Designing a nanobody against a bacterial four helix bundle protein

The surface our nanobody covers combines a loop near the target's N-terminus with neighboring stretches of helix, where exposed hydrophobic side chains lie among charged and polar ones. All structures and binding effects here are computed predictions and should not be taken as experimental findings.

The target: MSVDKKVFDIRARTFLFSVRIIKLVDKLPRSISSRAIASQIVRSGTSVGANVEEAQNSSSKKEFIRGLTIALKESRETEYWLKLIAGVGLVPKGRLKSLLEENKELIRILTTIVKNAKKN

The starting nanobody: QVQLQESGGGLVQAGGSLRLSCAASGTSFDFLIMGWYRQAPGKEREFVAAITIEGSTRYADSVKGRFTISRDNAKNTVYLQMNSLKPEDTAVYYCAVLGLDLSRFKFHVYWGQGTQVTVSS

Here is the predicted structure of the unmutated complex.
Amino acid sequence: MSVDKKVFDIRARTFLFSVRIIKLVDKLPRSISSRAIASQIVRSGTSVGANVEEAQNSSSKKEFIRGLTIALKESRETEYWLKLIAGVGLVPKGRLKSLLEENKELIRILTTIVKNAKKN
Amino acid sequence: QVQLQESGGGLVQAGGSLRLSCAASGTSFDFLIMGWYRQAPGKEREFVAAITIEGSTRYADSVKGRFTISRDNAKNTVYLQMNSLKPEDTAVYYCAVLGLDLSRFKFHVYWGQGTQVTVSS
Repeated sequence: MSVDKKVFDIRARTFLFSVRIIKLVDKLPRSISSRAIASQIVRSGTSVGANVEEAQNSSSKKEFIRGLTIALKESRETEYWLKLIAGVGLVPKGRLKSLLEENKELIRILTTIVKNAKKN
Repeated sequence: QVQLQESGGGLVQAGGSLRLSCAASGTSFDFLIMGWYRQAPGKEREFVAAITIEGSTRYADSVKGRFTISRDNAKNTVYLQMNSLKPEDTAVYYCAVLGLDLSRFKFHVYWGQGTQVTVSS
């Protein structure tokens, strides 16, 4: 399922993002430092979609904003780990380009949702 | 709740132009992403173009350079300027929007009824 097919479906996009993060982690070296990074990025990267789903099921403005703020924080942390993986050279940088672009777009979307929800 | 008013389709000769419009309305909604998919007979629905509330755009490779998406946030209306049309652009074009319901704090994807675009050779 391509990202283009799901451009408007933020829940599906964040789920697919989690899948891509898990697949990336399976390609990392088995060194102690790579395993530590893998643990962090799996947690942060899969938490984005989990918090988007939780926010969609929220019963209040406060809960909605809290859940999406967490998703946004996790997506920014995930961006850091992706940049670190690229900077260390744990995988070829070309392999990360589309994942980094999707991460950045998710950050922008989540930022807008949180901002607009707070204004109301 | 969300209503999508589509217009601008029709019959045009190859090389011609059409402009699609889609106006989104709904009490207490933000329309975060607006755009189009299209579906030709016997084919799967495919992405055409999208534009975010901040103005970032995305295009399918098959339409890049020929189609331009834009939006008027005051009117919650998205426009697709289709130039250099080809017979393979013939399809039903569906307006699609990601709506944030600010009264219930939910988001959903909403679809228009579809507008026929026919490009004759």

Numbering is sequential along each chain, without an antibody numbering scheme. Each step mutates the best design so far, called the parent sequence, and is compared with it.

What does F105I, in the binder's CDR3, do to the interaction with the target? Prediction: it loosens the interaction. Phenylalanine rests against the target's Lys61, Phe64 and Ala117, whereas isoleucine misses Ala117, and the binder's Leu100 also loses the target's Ile113. The shorter, branched side chain probably covers this patch less well. We keep the parent sequence.

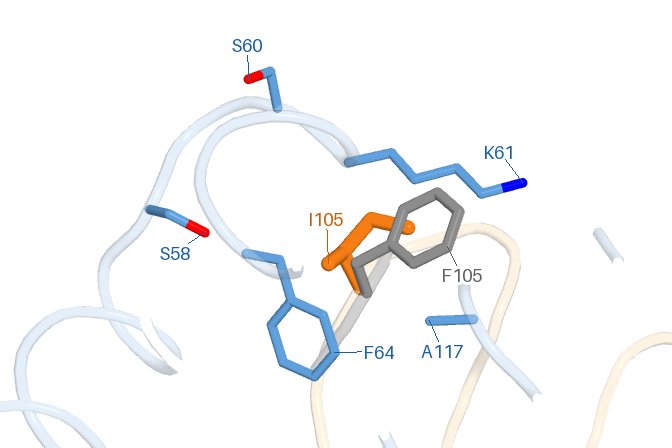
F105I beside target Lys61, Phe64 and Ala117, with the old side chain gray, the new one orange and target residues blue. In every panel, a dashed line is a polar contact in that particular model; the text follows the consensus of the predictions, so the two can differ.

Would L102I, also in CDR3, improve, impair or maintain binding? Prediction: it likely maintains binding. Both isomers lie against the target's Asn120, so the position of the branch seems to matter little. With no clear gain, leucine stays.

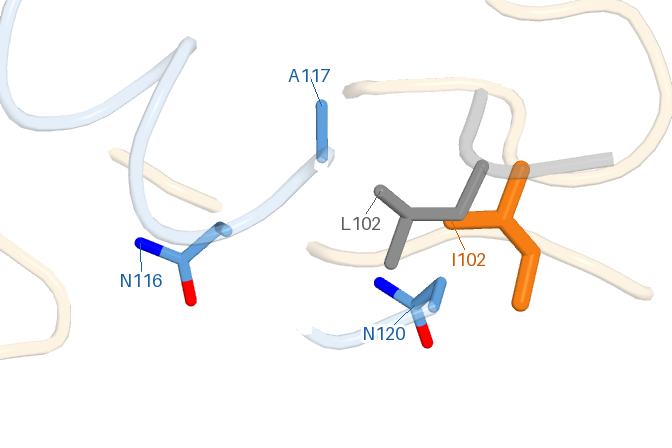
L102I with target Asn116, Ala117 and Asn120.

Does the CDR3 pair A96Y/F105Y sacrifice binding strength? Prediction: yes, a great deal. The binder's Ala96 touches the target's Phe8, and its Phe105 sits by the target's Phe64, but the mutant has no reliable placement from which to read new contacts. Tyrosine may be too large for the alanine's space, though we cannot separate the mutations. Neither is kept.

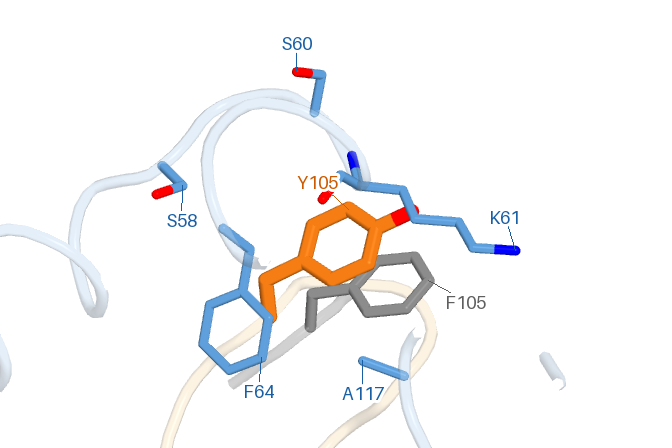
F105Y with target Lys61, Phe64 and Ala117.

What does L98D/H108N, again in CDR3, do to the interaction? Prediction: it tightens the interaction. Leucine only grazes the target's Phe8, while aspartate sits against it and hydrogen bonds to the backbone of the target's Ile10, despite the like charge of nearby Asp9. At binder position 108, a faint contact with the target's Gln56 fades. The backbone bond is a plausible source of the gain, though this step alone cannot show that. Both mutations enter the parent sequence.

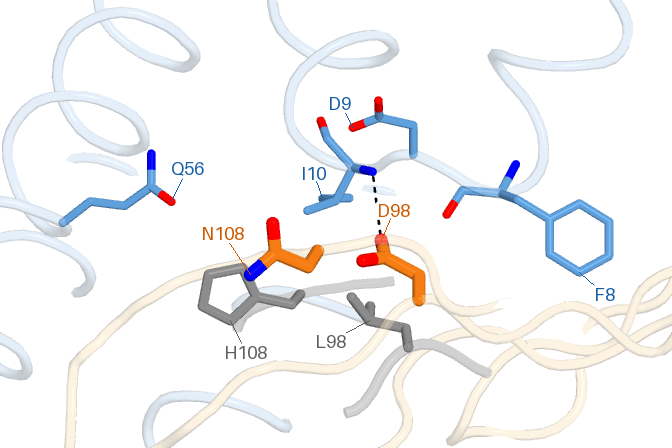
L98D/H108N with target Phe8, Asp9, Ile10 and Gln56.

Should I53F/D98L improve, impair or maintain binding? Prediction: it likely impairs binding. In CDR2, isoleucine leans on the target's Thr112, but phenylalanine finds no lasting partner. Restoring leucine at binder position 98 removes the hydrogen bond to the target's Ile10. Either loss could be responsible, and we drop both mutations.

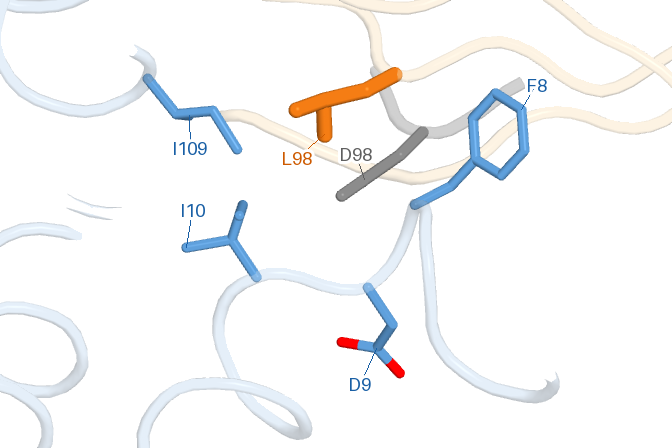
D98L with target Phe8, Asp9 and Ile10.

Does G35V/D98S/F107Y cost binding strength? Prediction: yes, and the cost is large. Valine in CDR1 makes fuller contact with the target's Phe8 than glycine does, and both serine and tyrosine hydrogen bond to Phe8's backbone. However, the bond to the target's Ile10 disappears, and the ring at binder position 107 leaves the target's Arg11 and Val52. The new bonds apparently fail to compensate, and the parent sequence stands.

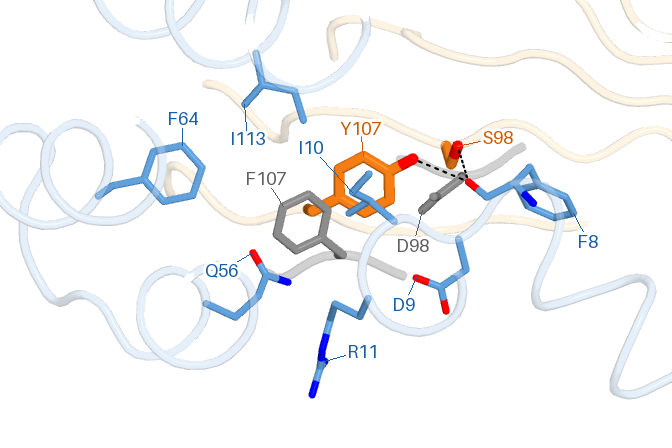
D98S/F107Y with target Phe8, Asp9, Ile10, Arg11, Gln56 and Ile113.

How does A50M/F105N affect the interaction? Prediction: it loosens the interaction. Methionine in CDR2 adds the target's Val7 to alanine's contact with Phe8. In this parent sequence, the binder's Phe105 spans the target's Ser58, Ser60, Lys61 and Phe64, of which asparagine retains only Phe64. That fits the need for a broad side chain suggested by F105I, although methionine may share the blame. Neither is adopted.

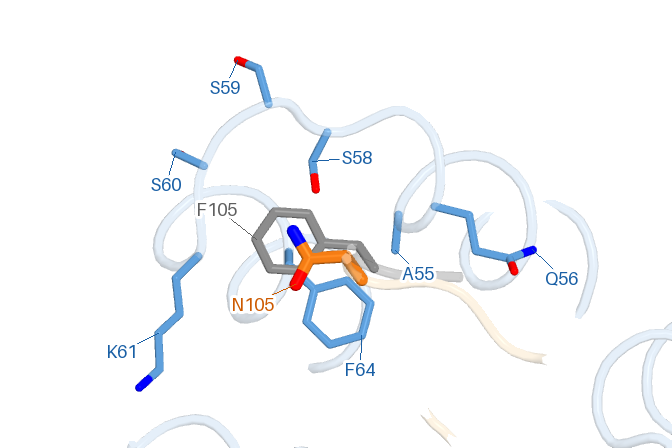
F105N with target Ser58, Ser60, Lys61 and Phe64.

Will L32F/F107R improve, impair or maintain binding? Prediction: it likely impairs binding severely. The binder's Leu32, in CDR1, touches the target's Ile113, while its Phe107 nestles among the target's Ile10, Arg11, Val52, Gln56 and Ile113. The mutant yields no trustworthy binding arrangement. Arginine may be unwelcome amid hydrophobic groups and another arginine, or the new ring may crowd CDR1. We discard the pair.

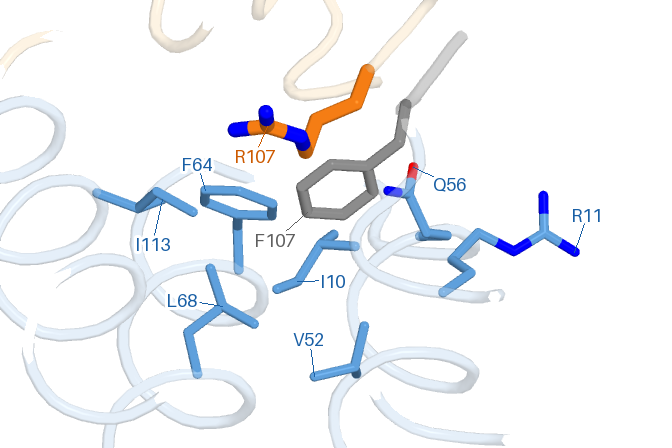
F107R with target Ile10, Arg11, Val52, Gln56 and Ile113.

Does V109Y, in CDR3, sacrifice binding strength? Prediction: yes, strength falls. Valine contacts the target's Asp9, whereas tyrosine contacts Phe8, and the binder's Lys106 loses its hydrogen bond to the backbone of the target's Gln56. The bulkier side chain may nudge CDR3 out of position, so valine stays.

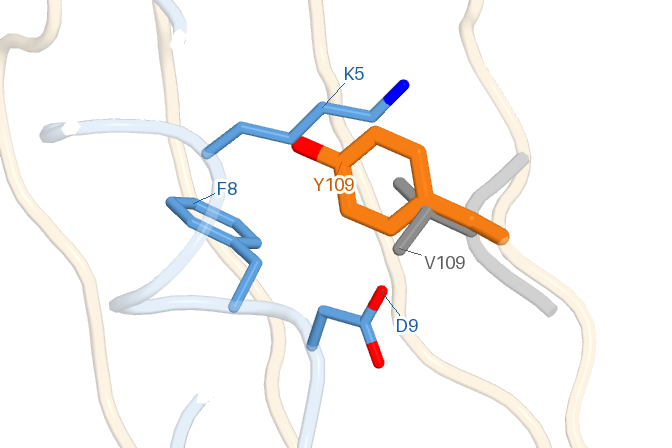
V109Y with target Lys5, Phe8 and Asp9.

What does D30L, in CDR1, do to the interaction? Prediction: it tightens the interaction. Aspartate hydrogen bonds to the target's Asn116. Leucine gives up that bond, stays against Asn116 and reaches the target's Ile113. Hydrophobic contact on this helix seems worth more than the polar bond, perhaps because leucine is easier to strip of water. D30L joins the parent sequence.

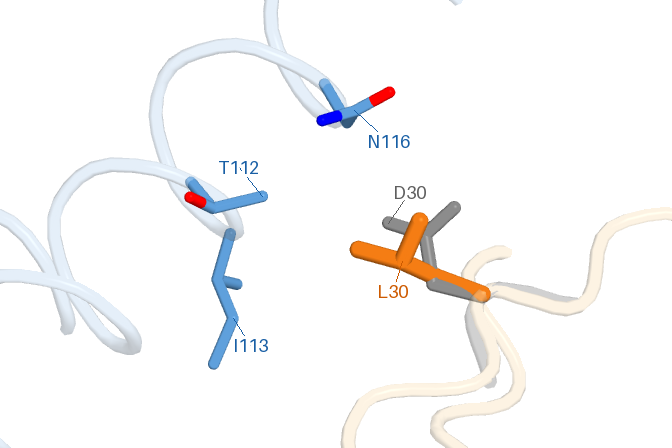
D30L with target Thr112, Ile113 and Asn116.

Would A50Q/E54H/F107M improve, impair or maintain binding? Prediction: it likely improves binding. Where alanine simply touches the target's Phe8, glutamine adds hydrogen bonds to the backbone of Val7 and Phe8 and to Arg13. Histidine, also in CDR2, keeps glutamate's bond to the target's Thr112, adds one to the backbone of Arg108 and touches Ile109. Methionine loses phenylalanine's side-chain contacts but preserves the backbone bond to the target's Gln56. The CDR2 gains may outweigh that loss, but no single mutation can claim the credit. All three are carried forward.

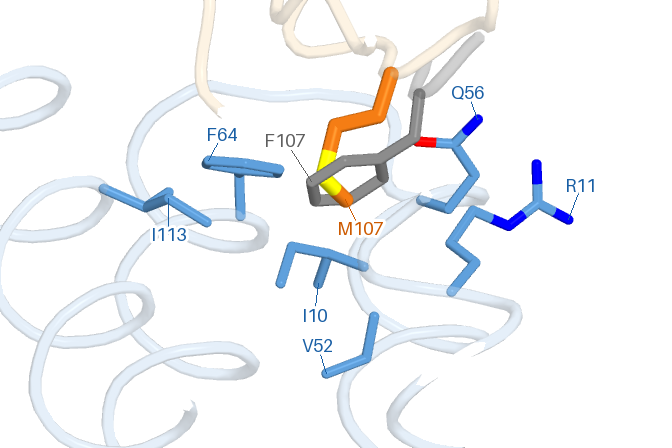
F107M with target Ile10, Arg11, Val52, Gln56 and Ile113.

Does I33L/G35P, in CDR1, sacrifice binding strength? Prediction: yes, heavily. Isoleucine lies along the target's Phe8, Asp9 and Ile10, but leucine lets go of Phe8, and proline loses glycine's slight contact with it. The binder's Tyr37 also leaves Phe8, and its Gln50 no longer bonds to the target's Val7. Proline may distort the strand supporting this region. We reject the pair.

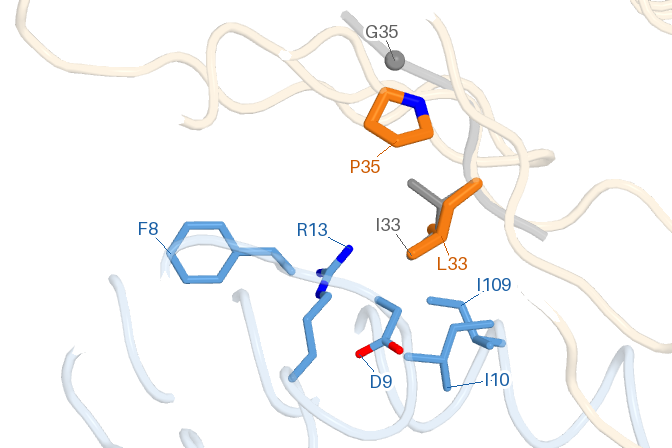
I33L/G35P with target Phe8, Asp9 and Ile10.

What happens to the interaction with L30F/K106D? Prediction: it loosens greatly. Phenylalanine touches the target's Asn116 just as leucine does. In CDR3, lysine's hydrogen bond to the backbone of the target's Gln56 gives way to a different bond between aspartate and that residue. Farther off, the binder's Ile33 and Gln50 lose contacts with the target's Ile10 and Val7, respectively. The local changes do not readily explain so large a drop. The parent sequence stands.

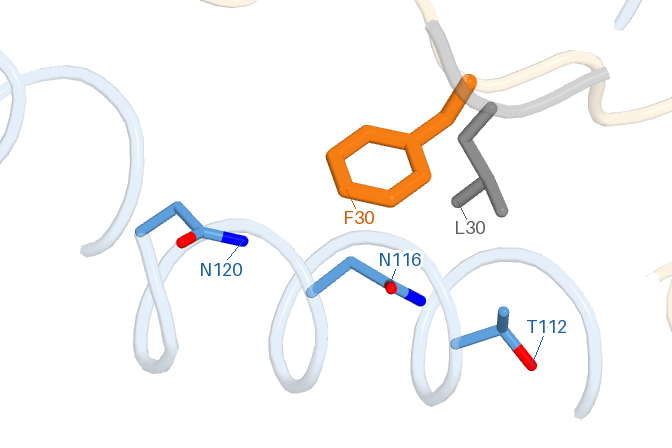
L30F with target Thr112, Asn116 and Asn120.

Should D98L on its own improve, impair or maintain binding? Prediction: it likely impairs binding. Aspartate sits against the target's Phe8 and Asp9 and bonds to the backbone of Ile10, while leucine merely brushes Phe8 and Ile10. This isolates the contribution of the binder's Asp98 and suggests that the site rewards a hydrogen bond acceptor more than extra hydrophobic surface. Aspartate stays.

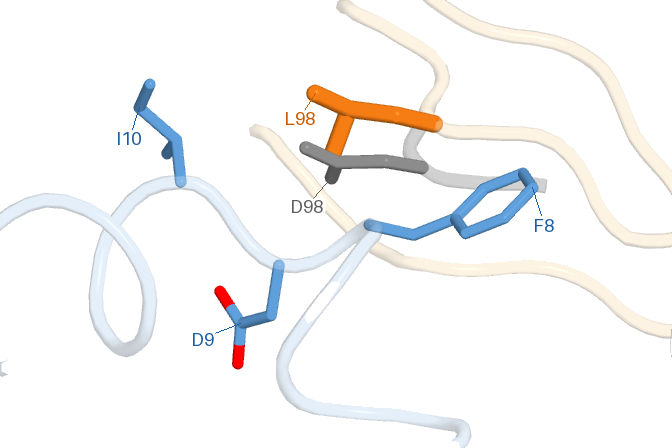
D98L with target Phe8, Asp9 and Ile10.

Does R58D/A96W/D98K give up binding strength? Prediction: yes, a great deal, and no dependable complex emerges. The mutations remove the CDR2 arginine that forms a salt bridge with the target's Glu102, put tryptophan where alanine meets the target's Phe8, and replace the aspartate bonded to the target's Ile10. Any of these could be damaging, and none is kept.

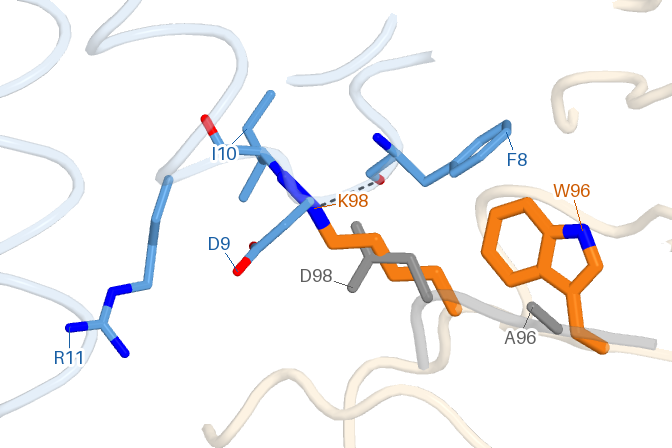
A96W/D98K with target Phe8, Asp9, Ile10 and Arg11.

What does L32Y/K106L do to the interaction? Prediction: it loosens the interaction sharply. Tyrosine extends leucine's contact with the target's Ile113 to Ile10 and Ile109, but the binder's Ile33 and Thr52 lose those same partners, so the ring may just displace its neighbors. Leucine at binder position 106 cannot make lysine's hydrogen bond and scarcely reaches the target's Gln56. We set both aside.

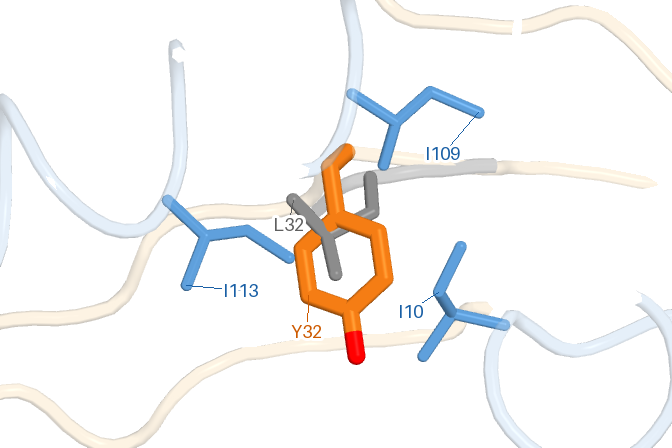
L32Y with target Ile10, Ile109 and Ile113.

Will H54D improve, impair or maintain binding? Prediction: it likely impairs binding. Aspartate forms a salt bridge with the target's Arg108, but forfeits histidine's hydrogen bonds to Thr112 and the Arg108 backbone, along with its contact with Ile109. An exposed charge pair seems a poor exchange for that close fit. Histidine remains.

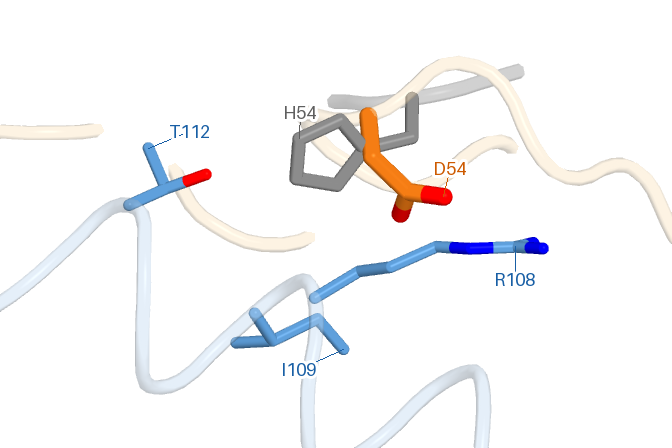
H54D with target Arg108, Ile109 and Thr112.

Does Q50W sacrifice binding strength? Prediction: yes, strength is sacrificed. Tryptophan still bonds to the backbone of the target's Val7 and lies against Phe8 and Arg13, but lacks glutamine's hydrogen bonds to those last two. An amide can both donate and accept hydrogen bonds, which probably suits this spot better than the donor-only indole. Glutamine stays.

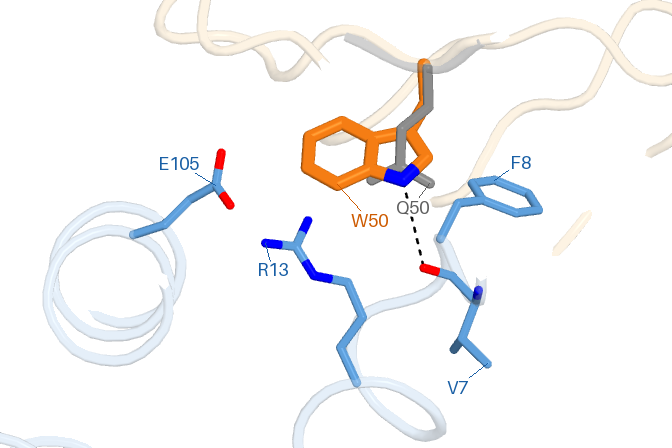
Q50W with target Val7, Phe8, Arg13 and Glu105.

The best design overall carries D30L/A50Q/E54H/L98D/F107M/H108N. It is predicted to bind far better than the starting nanobody, and its interface is modelled with confidence.

Its sequence: QVQLQESGGGLVQAGGSLRLSCAASGTSFLFLIMGWYRQAPGKEREFVAQITIHGSTRYADSVKGRFTISRDNAKNTVYLQMNSLKPEDTAVYYCAVDGLDLSRFKMNVYWGQGTQVTVSS

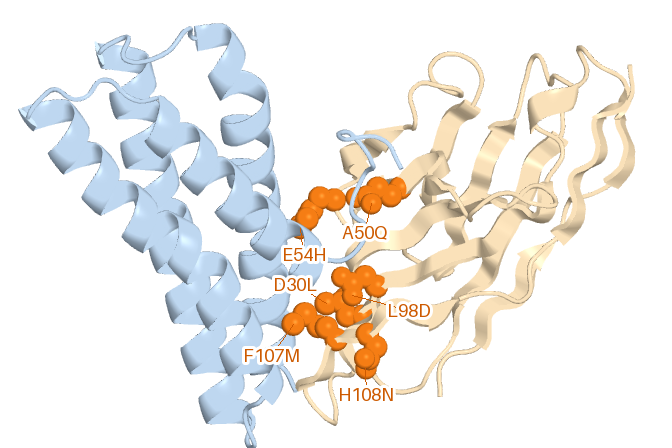
The final complex, with the target pale blue, the binder pale orange and side chains that differ from the start as orange spheres.

So what does this target want from a binder? Along the target's Val7 to Ile10, the predictions favor polar side chains that reach the backbone, namely the binder's Gln50 and Asp98, with the binder's Ile33, Tyr37, Ala96 and Val109 surrounding the target's Phe8. On the C-terminal helix, they favor the binder's His54 bridging the target's Arg108 and Thr112, and leucine at binder position 30 beside the target's Asn116. The binder's Leu32 and Leu100 cover the target's Ile113, its Phe105 supplies a broad hydrophobic face for the target's Phe64, and its Lys106 and Met107 hydrogen bond to the target's Gln56. Binder position 102 accepts leucine or isoleucine.

The predictions argue against trading hydrogen bonds for bulk at binder positions 50 and 98, shrinking 105, placing aspartate at 54 or tyrosine at 109. Larger side chains at binder positions 32, 35 and 96, replacement of Lys106, and tyrosine or arginine at 107 also accompany large predicted losses, though only in combinations, so those warnings are less certain.